Researcher: The target is the Holliday junction nuclease RuvC from an unclassified Caudoviricetes virus. The site is a mostly helical surface, and the binder is a nanobody, numbered sequentially like the target.

Target: MNRGLYRSLGLDPGSRNLGYGVLDIDLVQAMKDKFQTEVKHMESVLVDQIVRKYETRWFGRTERQRRLKSCGLFAQGLVEHFDPDCVVIEDAYLNRRQPTSYRSLSEGIIYLVEAIREVDETIPIYIIEAMRAKKAVGAKPKRGDDQKKIVKEAILNNKEIILPEDFLRKSEHAMDAVALSHFGCVEWWEENGCFYSTQ

Starting nanobody: QVQLQESGGGLVQAGGSLRLSCAASGSISGFINVGWYRQAPGKEREQVAGIFKYGGTVYADSVKGRFTISRDNDTVYLQMNSLKPEDTAVYYCAAKPFSIFDFDEDDHYWGQGTQVTVSS

Co-folded model of the target and the binder:
């Protein structure tokens, strides 16, 4: 699957934006007893642009179904292009004041998982709460904090993450996806890092 | 650098059938979707059917139940049954390469088209 790397793909599905991030562990460098991830790609794409690109907006589906289909196709494209070793998706959060929002996001996650499985039946897919991704990058969120600012600062201050030169020009959605992707790398390293770090 | 070649068009009476073929000069495995479009005189080009890399299909409402898109290796077919005079058009095959980086440009590869004429 990888060629001297472990690659994590993070997906932050939103109603307006889909954030994605691709982070690598260099396994040759990891043999030198140093956990480090490098951001290879990070973006946020408007779902309306995805719909337009895949031309699903015209056929046989409700507006919602066209959006879900288009995002699924885009996720398939990401998996095929980047060939990740795992995918990490942000789980929906139940807001009792907006329960239809939770149902809508949960359906989107299920659709993304099924679409990814069509490309790779065996790829590990982690569906995690946003808090787990934040903690993986070193954020220490407290109630009332600006969660986007906390994630940005945690990533900037994380010595284990190599950032692209244009990191600060990227959206907060892309930064959330980086945190998700980094989580996948941390989980893999926790299970496998001792193999690489002993010699 | 795929080149697309349509075939199978012609003249048919209403209620008849035609099968269009789209042959690719290269592999279409790197394409996210392949589709059939049509353009009648004085009208804008419209998509009538599409097949996605992993087998999903879509159809315009005007052709549902009558047209079937399918794929065999690097050839894409459009089986057209119960044809109506309204189906008269030039039919184009188009393939869209996968790209996650370029949302600003039309990136379809088009065939030259094949005429379908349905007489009443």
């Amino acid at each position: 699957m990888n060629r001297g790397l472990y690659r994590s793909l993070g997906l932050d599905p939103g109603s307006r934006n889909l954030g994605y991030g691709v982070l690598d562990i260099d396994l040759v460098q990891a043999m030198k007893d140093k956990f480090q991830t490098e951001v290879k790609h990070m973006e946020s794409v408007l779902v309306d642009q995805i719909v337009r690109k895949y031309e699903t907006r015209w056929f046989g589906r409700t507006e919602r179904q066209r959006r879900l289909k288009s995002c699924g196709l885009f996720a398939q494209g990401l998996v095929e292009h980047f060939d990740p070793d795992c995918v990490v998706i942000e789980d929906a959060y139940l807001n009792r004041r907006q329960p239809t929002s939770y149902r809508s996001l949960s359906e989107g996650i299920i659709y993304l998982v099924e679409a990814i499985r069509e490309v790779d039946e065996t790829i590990p897919i982690y569906i995690i709460e946003a808090m787990r991704a934040k903690k993986a990058v070193g954020a220490k969120p407290k109630r009332g904090d600006d969660q986007k600012k906390i994630v940005k600062e945690a990533i900037l201050n994380n010595k284990e993450i190599i950032l692209p030169e244009d990191f600060l020009r990227k959206s907060e959605h892309a930064m959330d996806a980086v945190a998700l992707s980094h989580f996948g790398c941390v989980e893999w390293w926790e299970e496998n890092g001792c193999f690489y770090s002993t010699q | 650098q795929v080149q697309l070649q349509e075939s199978g068009g012609g003249l048919v009476q209403a209620g008849g059938s035609l099968r269009l073929s789209c042959a690719a000069s290269g592999s279409i495995s790197g394409f996210i979707n392949v589709g059939w479009y049509r353009q009648a005189p004085g009208k804008e080009r419209e998509q009538v059917a599409g097949i996605f890399k992993y087998g999903g299909t879509v159809y315009a409402d005007s052709v549902k139940g009558r047209f079937t898109i399918s794929r065999d290796n690097d050839t894409v077919y459009l089986q057209m049954n119960s044809l109506k005079p309204e189906d008269t058009a030039v039919y184009y095959c188009a393939a869209k390469p996968f790209s996650i980086f370029d949302f600003d440009e039309d990136d379809h590869y088009w065939g030259q088209g094949t005429q379908v004429t349905v007489s009443s």

Modeller: Every structure and effect on binding here comes from computation, not experiment. The starting nanobody has no reliable placement on the target, and serves as the current lead until a variant is predicted to beat it.

Researcher: Does changing Ile100 to Val and Phe103 to Asp, both in CDR3, make binding tighter or looser?

Modeller: Looser, by prediction. Both mutations remove hydrophobic surface, but neither design is placed reliably, so contacts cannot explain the result or divide the blame.

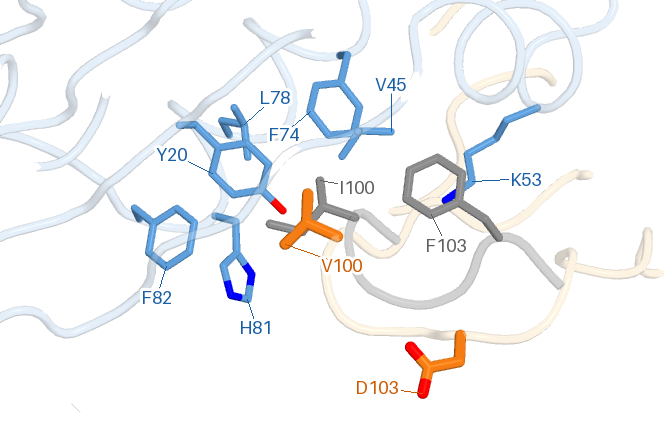
Ile100 to Val and Phe103 to Asp, with old side chains gray, new ones orange, and target residues, including Lys53 and Phe74, blue. These views use one predicted model apiece and draw its polar contacts as dashes; a bond that most other predictions lack is treated as absent in the text.

Researcher: How does Phe103 to Leu fare?

Modeller: It is predicted to fare better, and becomes the current lead. A credible pose emerges, with Leu103 against target Val45, Gln49, Lys53 and Phe74. Leucine may fit where a rigid aromatic ring is too bulky.

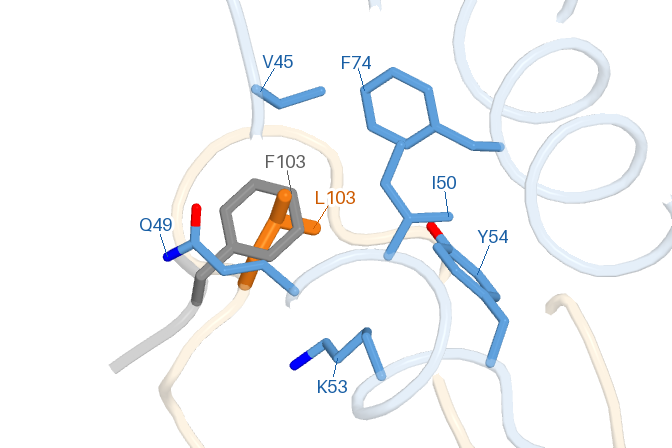
Phe103 to Leu, beside target Val45, Gln49, Lys53 and Phe74.

Researcher: Which way does Phe98 to Tyr, in CDR3, move binding?

Modeller: Neither way appreciably, in the model, so Phe98 stays. Phenylalanine touches target Gln76 and Gly77, tyrosine only Gly77. Binder Ser99 also loses its backbone hydrogen bond to target Tyr54, and binder Lys64 approaches the like-charged target Arg61, without evident cost.

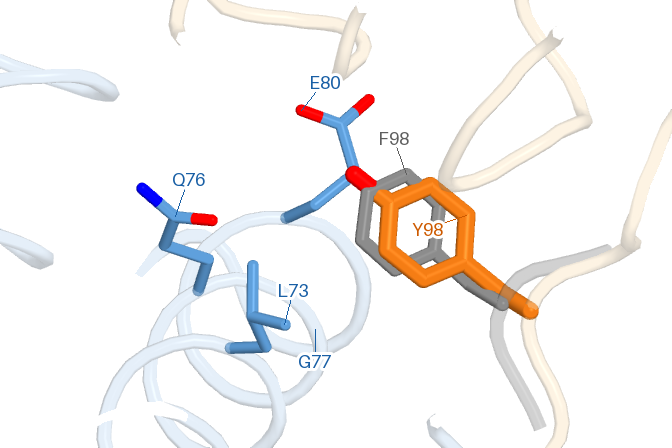
Phe98 to Tyr, near target Gln76 and Gly77.

Researcher: Does Phe52 to Ser, in CDR2, impair binding?

Modeller: Yes, predicted binding is impaired. The ring rests against target Thr56 and Leu73, and with serine the pose becomes uncertain. A small polar group probably cannot cover that patch.

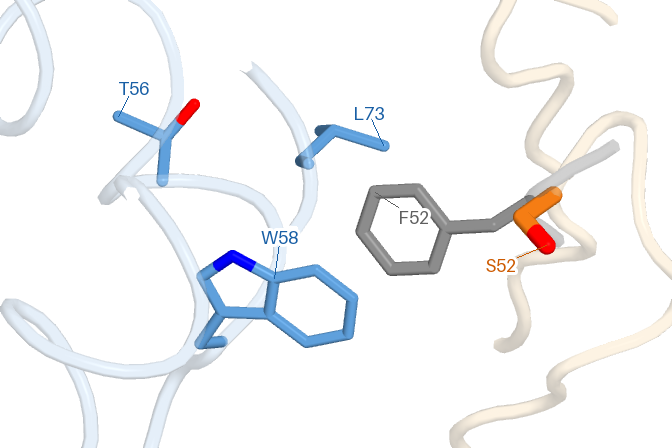
Phe52 to Ser, with target Thr56, Trp58 and Leu73.

Researcher: Is Leu103 to Val tighter or looser than the current lead?

Modeller: Far looser, the prediction says, with no dependable pose. Valine is hydrophobic too, but likely too short to fill leucine's place among target Val45, Gln49, Lys53 and Phe74.

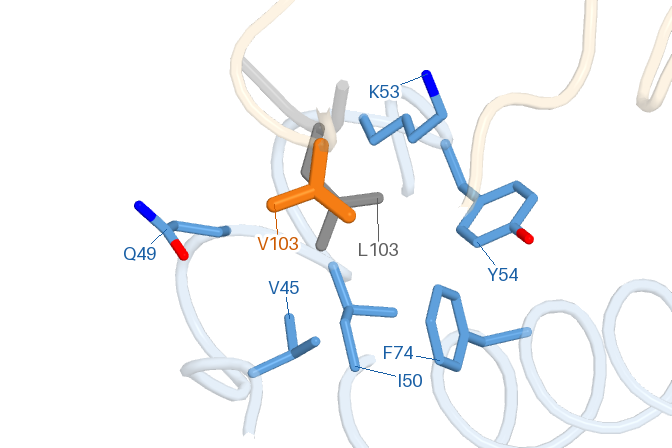
Leu103 to Val, beside target Val45, Gln49 and Phe74.

Researcher: How does Phe98 to Leu compare?

Modeller: It fares about equally in the model and is not kept. Leucine retains target Gly77 and trades Gln76 for Glu80, suggesting that this contact does not require a ring.

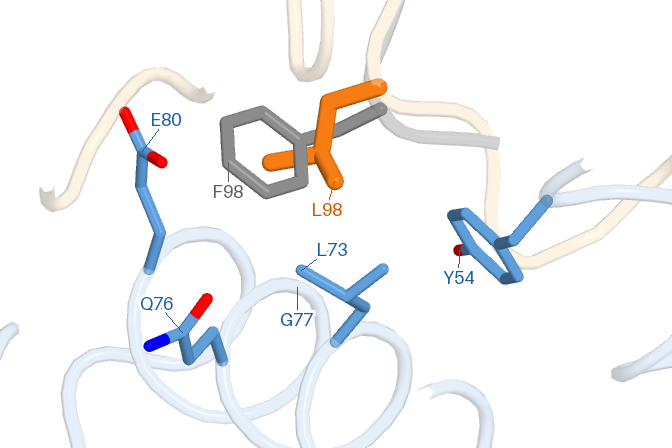
Phe98 to Leu, near target Gln76, Gly77 and Glu80.

Researcher: In which direction does Ile32 to Asp, in CDR1, take binding?

Modeller: Downward: computed binding deteriorates. Isoleucine lies against target Tyr54 and Leu73, whereas the variant has no settled placement. Burying a charge against those largely nonpolar groups is probably costly.

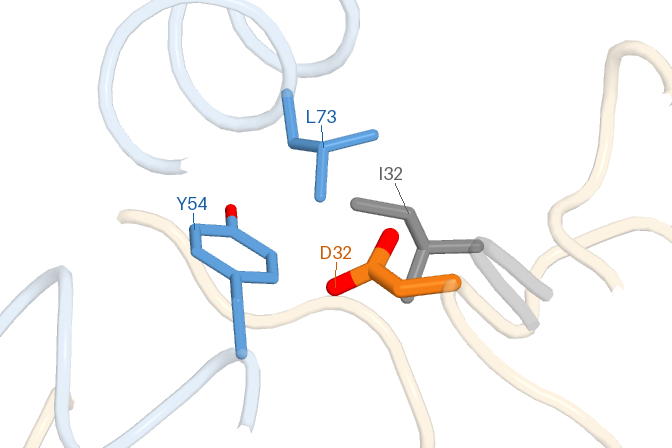
Ile32 to Asp, with target Tyr54 and Leu73.

Researcher: Does Asp107 to Trp, in CDR3, hurt binding?

Modeller: Yes, it is expected to. Aspartate forms a salt bridge with target Lys53, which bulky, neutral tryptophan cannot replace. That may be why the pose becomes unreliable.

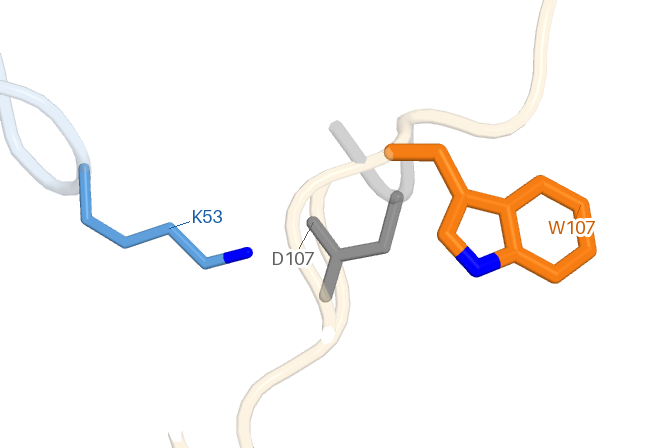
Asp107 to Trp, overlaid on the earlier design's pose beside target Lys53.

Researcher: Does Leu103 to Glu tighten or loosen binding?

Modeller: It loosens predicted binding greatly, leaving no trustworthy pose. Although target Lys53 is nearby, a carboxylate seems a poor substitute for leucine's nonpolar contact with target Val45 and Phe74.

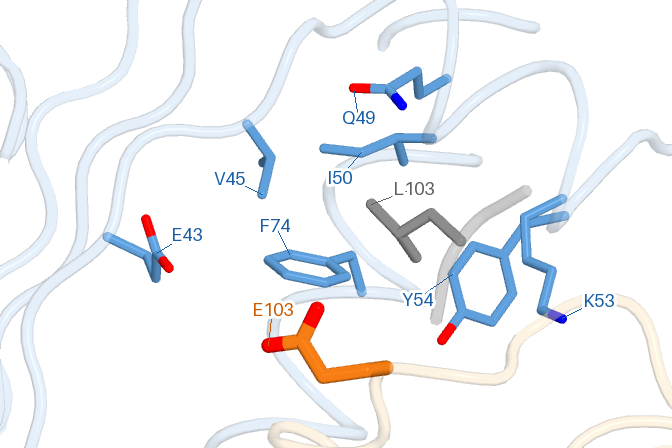
Leu103 to Glu, overlaid on the earlier design's pose near target Val45, Lys53 and Phe74.

Researcher: And how does Leu103 to Ile fare?

Modeller: Worse, by prediction, and its placement is uncertain. Isoleucine matches leucine in size but branches nearer the backbone, so the space by target Gln49 and Phe74 appears to select for shape as well as hydrophobicity.

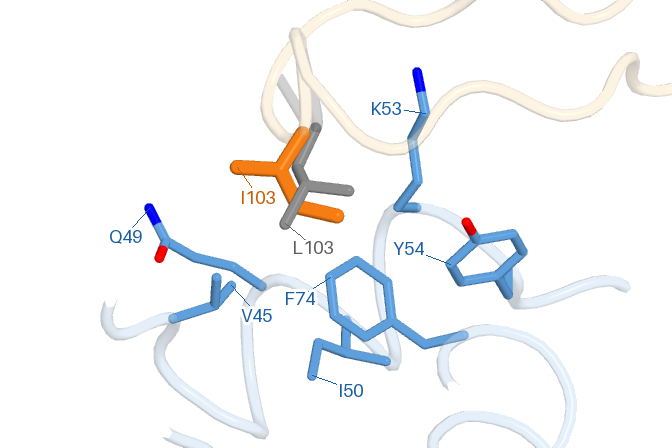
Leu103 to Ile, beside target Gln49, Ile50 and Phe74.

Researcher: Does Tyr59 to Thr, in CDR2, shift binding up or down?

Modeller: There is no clear computed shift, so Tyr59 stays. Tyrosine has no consistent target contact and threonine only grazes target Trp58, so little seems at stake.

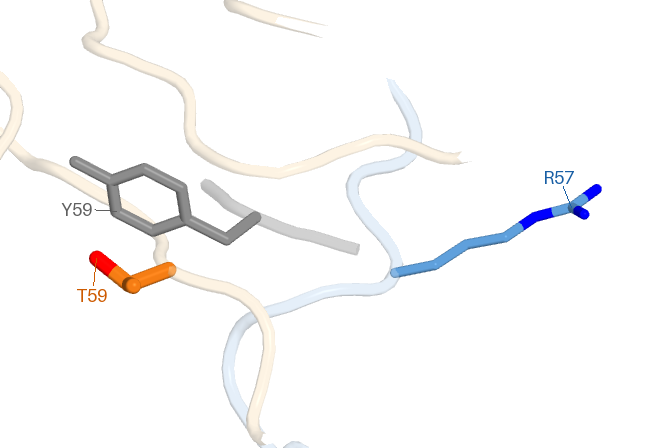
Tyr59 to Thr, with target Arg57.

Researcher: Does changing the binder's Tyr54 to Phe, in CDR2, impair binding?

Modeller: Yes, modelled binding suffers. Tyrosine hydrogen-bonds to target Glu80 and leans on Glu118 and Val119. Phenylalanine lacks only the hydroxyl, yet the pose becomes doubtful, which suggests the hydrogen bond matters.

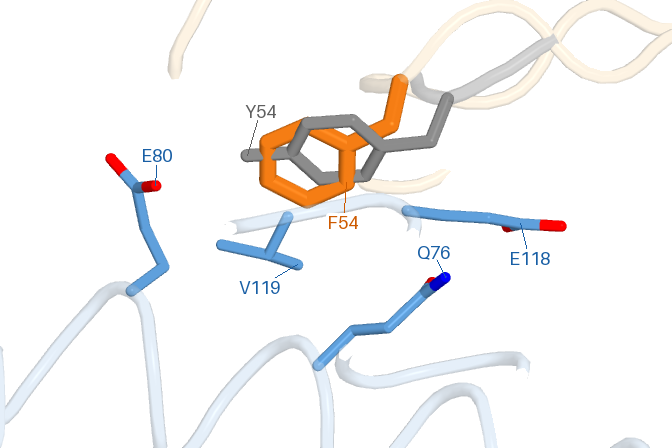
Binder Tyr54 to Phe, near target Glu80, Glu118 and Val119.

Researcher: With Phe98 to Thr and Phe101 to Leu together in CDR3, is binding tighter or looser?

Modeller: Much looser, in the prediction. In the current lead, Phe98 meets target Gln76 and Gly77, while Phe101 meets target His41, His81 and Phe82. The variant cannot be placed reliably. Smaller side chains may cover too little surface, but neither mutation is isolated here.

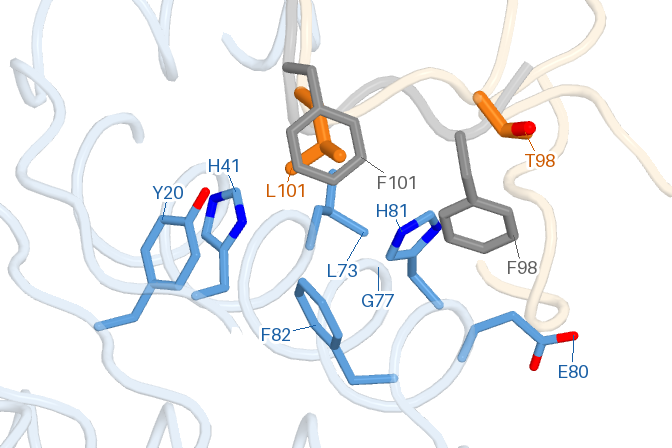
Phe98 to Thr and Phe101 to Leu, with target His41, Gly77, His81 and Phe82.

Researcher: How does Asn33 to Tyr in CDR1, with Val58 to Asp in CDR2, fare?

Modeller: Better, by prediction, and both join the current lead. Asn33 has no regular partner, whereas Tyr33 reaches target Thr56. Asp58 keeps valine's contact with target Trp58 and adds a hydrogen bond to the backbone of target Phe59, which valine's side chain cannot make. Either mutation, or both, could supply the gain.

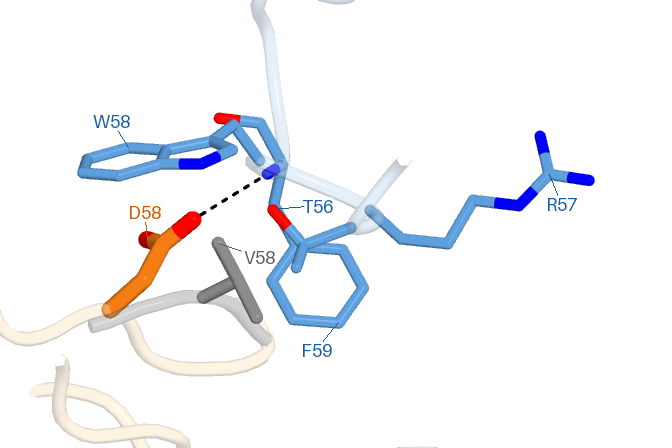
Val58 to Asp, beside target Trp58 and Phe59.

Researcher: Which way does binding go with Phe98 to Trp plus Phe101 to Leu?

Modeller: Downward, in the model. Tryptophan touches target Gly77 just as phenylalanine does. Phe101 sits against target His41 and His81, but leucine only brushes His41. That loss is a plausible cause, though tryptophan may contribute.

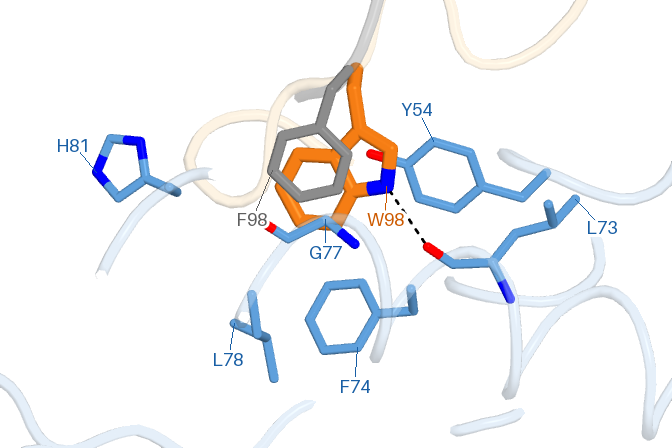
Phe98 to Trp, near target Leu73, Gly77 and His81.

Researcher: Do Ile100 to Gly and Asp102 to Thr, in CDR3, impair binding?

Modeller: Yes, predicted binding falls sharply, and no convincing pose remains. Ile100 nestles among target Phe74, Gly77, Leu78 and His81, and Asp102 makes a backbone hydrogen bond to target Lys53. Glycine removes a hydrophobic anchor and may loosen the loop, but threonine's share is unknown.

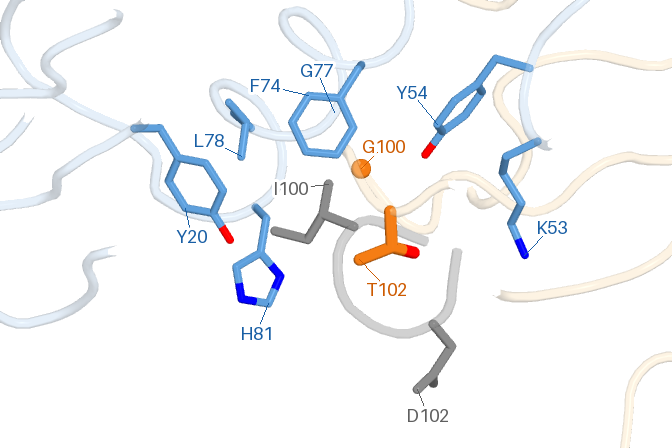
Ile100 to Gly and Asp102 to Thr, overlaid on the earlier design's pose by target Lys53, Phe74 and Leu78.

Researcher: Does Lys96 to Glu, in CDR3, give tighter or looser binding?

Modeller: Far tighter, by prediction, making this the current lead. Lysine hydrogen-bonds to the backbone of target Lys53, whereas glutamate forms salt bridges with target Lys53 and Arg57. Both touch target Tyr54. The reversed charge probably suits this positive patch. Binder Tyr33 shifts from target Thr56 to Arg57, which binder Phe52 now also contacts. Meanwhile, binder Asp102 loses its backbone bond to target Lys53, and Leu103 loses touch with target Val45.

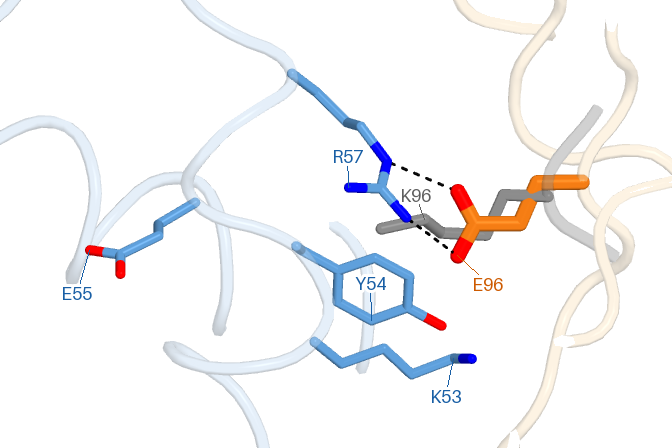
Lys96 to Glu, with target Lys53, Tyr54 and Arg57.

Researcher: How does Asp106 to Asn, in CDR3, fare?

Modeller: It is predicted to fare worse. Neither residue makes lasting contact with the target, so the contacts do not explain this.

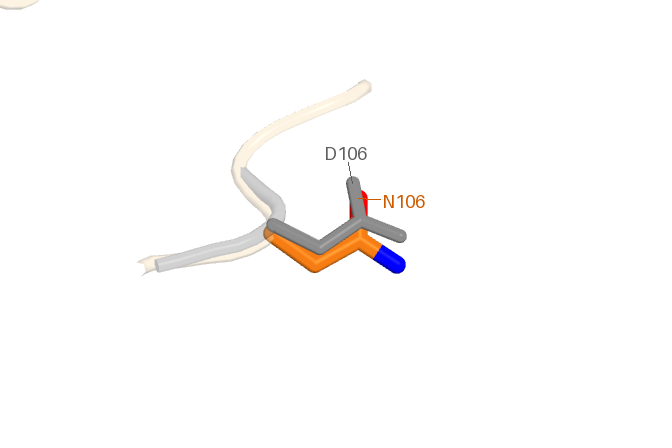
Asp106 to Asn, with no target residue close enough to draw.

Researcher: Which design is best overall?

Modeller: The one carrying Asn33 to Tyr, Val58 to Asp, Lys96 to Glu and Phe103 to Leu. It has a confidently modelled interface and is predicted to bind far better than the start.

Its sequence: QVQLQESGGGLVQAGGSLRLSCAASGSISGFIYVGWYRQAPGKEREQVAGIFKYGGTDYADSVKGRFTISRDNDTVYLQMNSLKPEDTAVYYCAAEPFSIFDLDEDDHYWGQGTQVTVSS

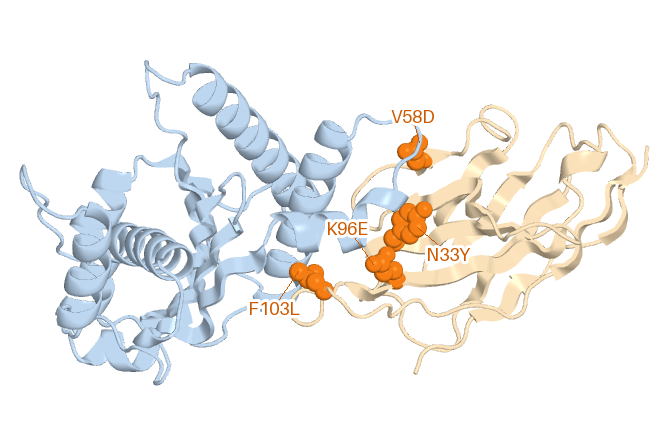
The final complex, with the target pale blue, the binder pale orange and the mutated side chains as orange spheres.

Researcher: What does this target want from a binder?

Modeller: The predictions favor hydrophobic contacts bordered by acidic side chains. Binder Ile100, Phe101 and Leu103 cover the region around target Phe74 and His81, with leucine the best residue tried at 103. Binder Ile32 and Phe52 cover target Leu73.

Binder Glu96 and Asp107 pair with target Lys53, and Glu96 also with Arg57, against which binder Tyr33 rests. In the final model, binder Asp58 pairs with target Arg61, and the unvaried Asp104 with target Arg52. Target Glu80 instead takes a hydrogen bond from binder Tyr54 and a salt bridge from binder Lys53.

On the binder, position 98 tolerates tyrosine or leucine, and 59 threonine. The predictions argue against shrinking or charging the hydrophobic anchors, beta-branching at 103, lysine at 96, removing the hydroxyl at 54, and giving up the aspartates at 106 and 107.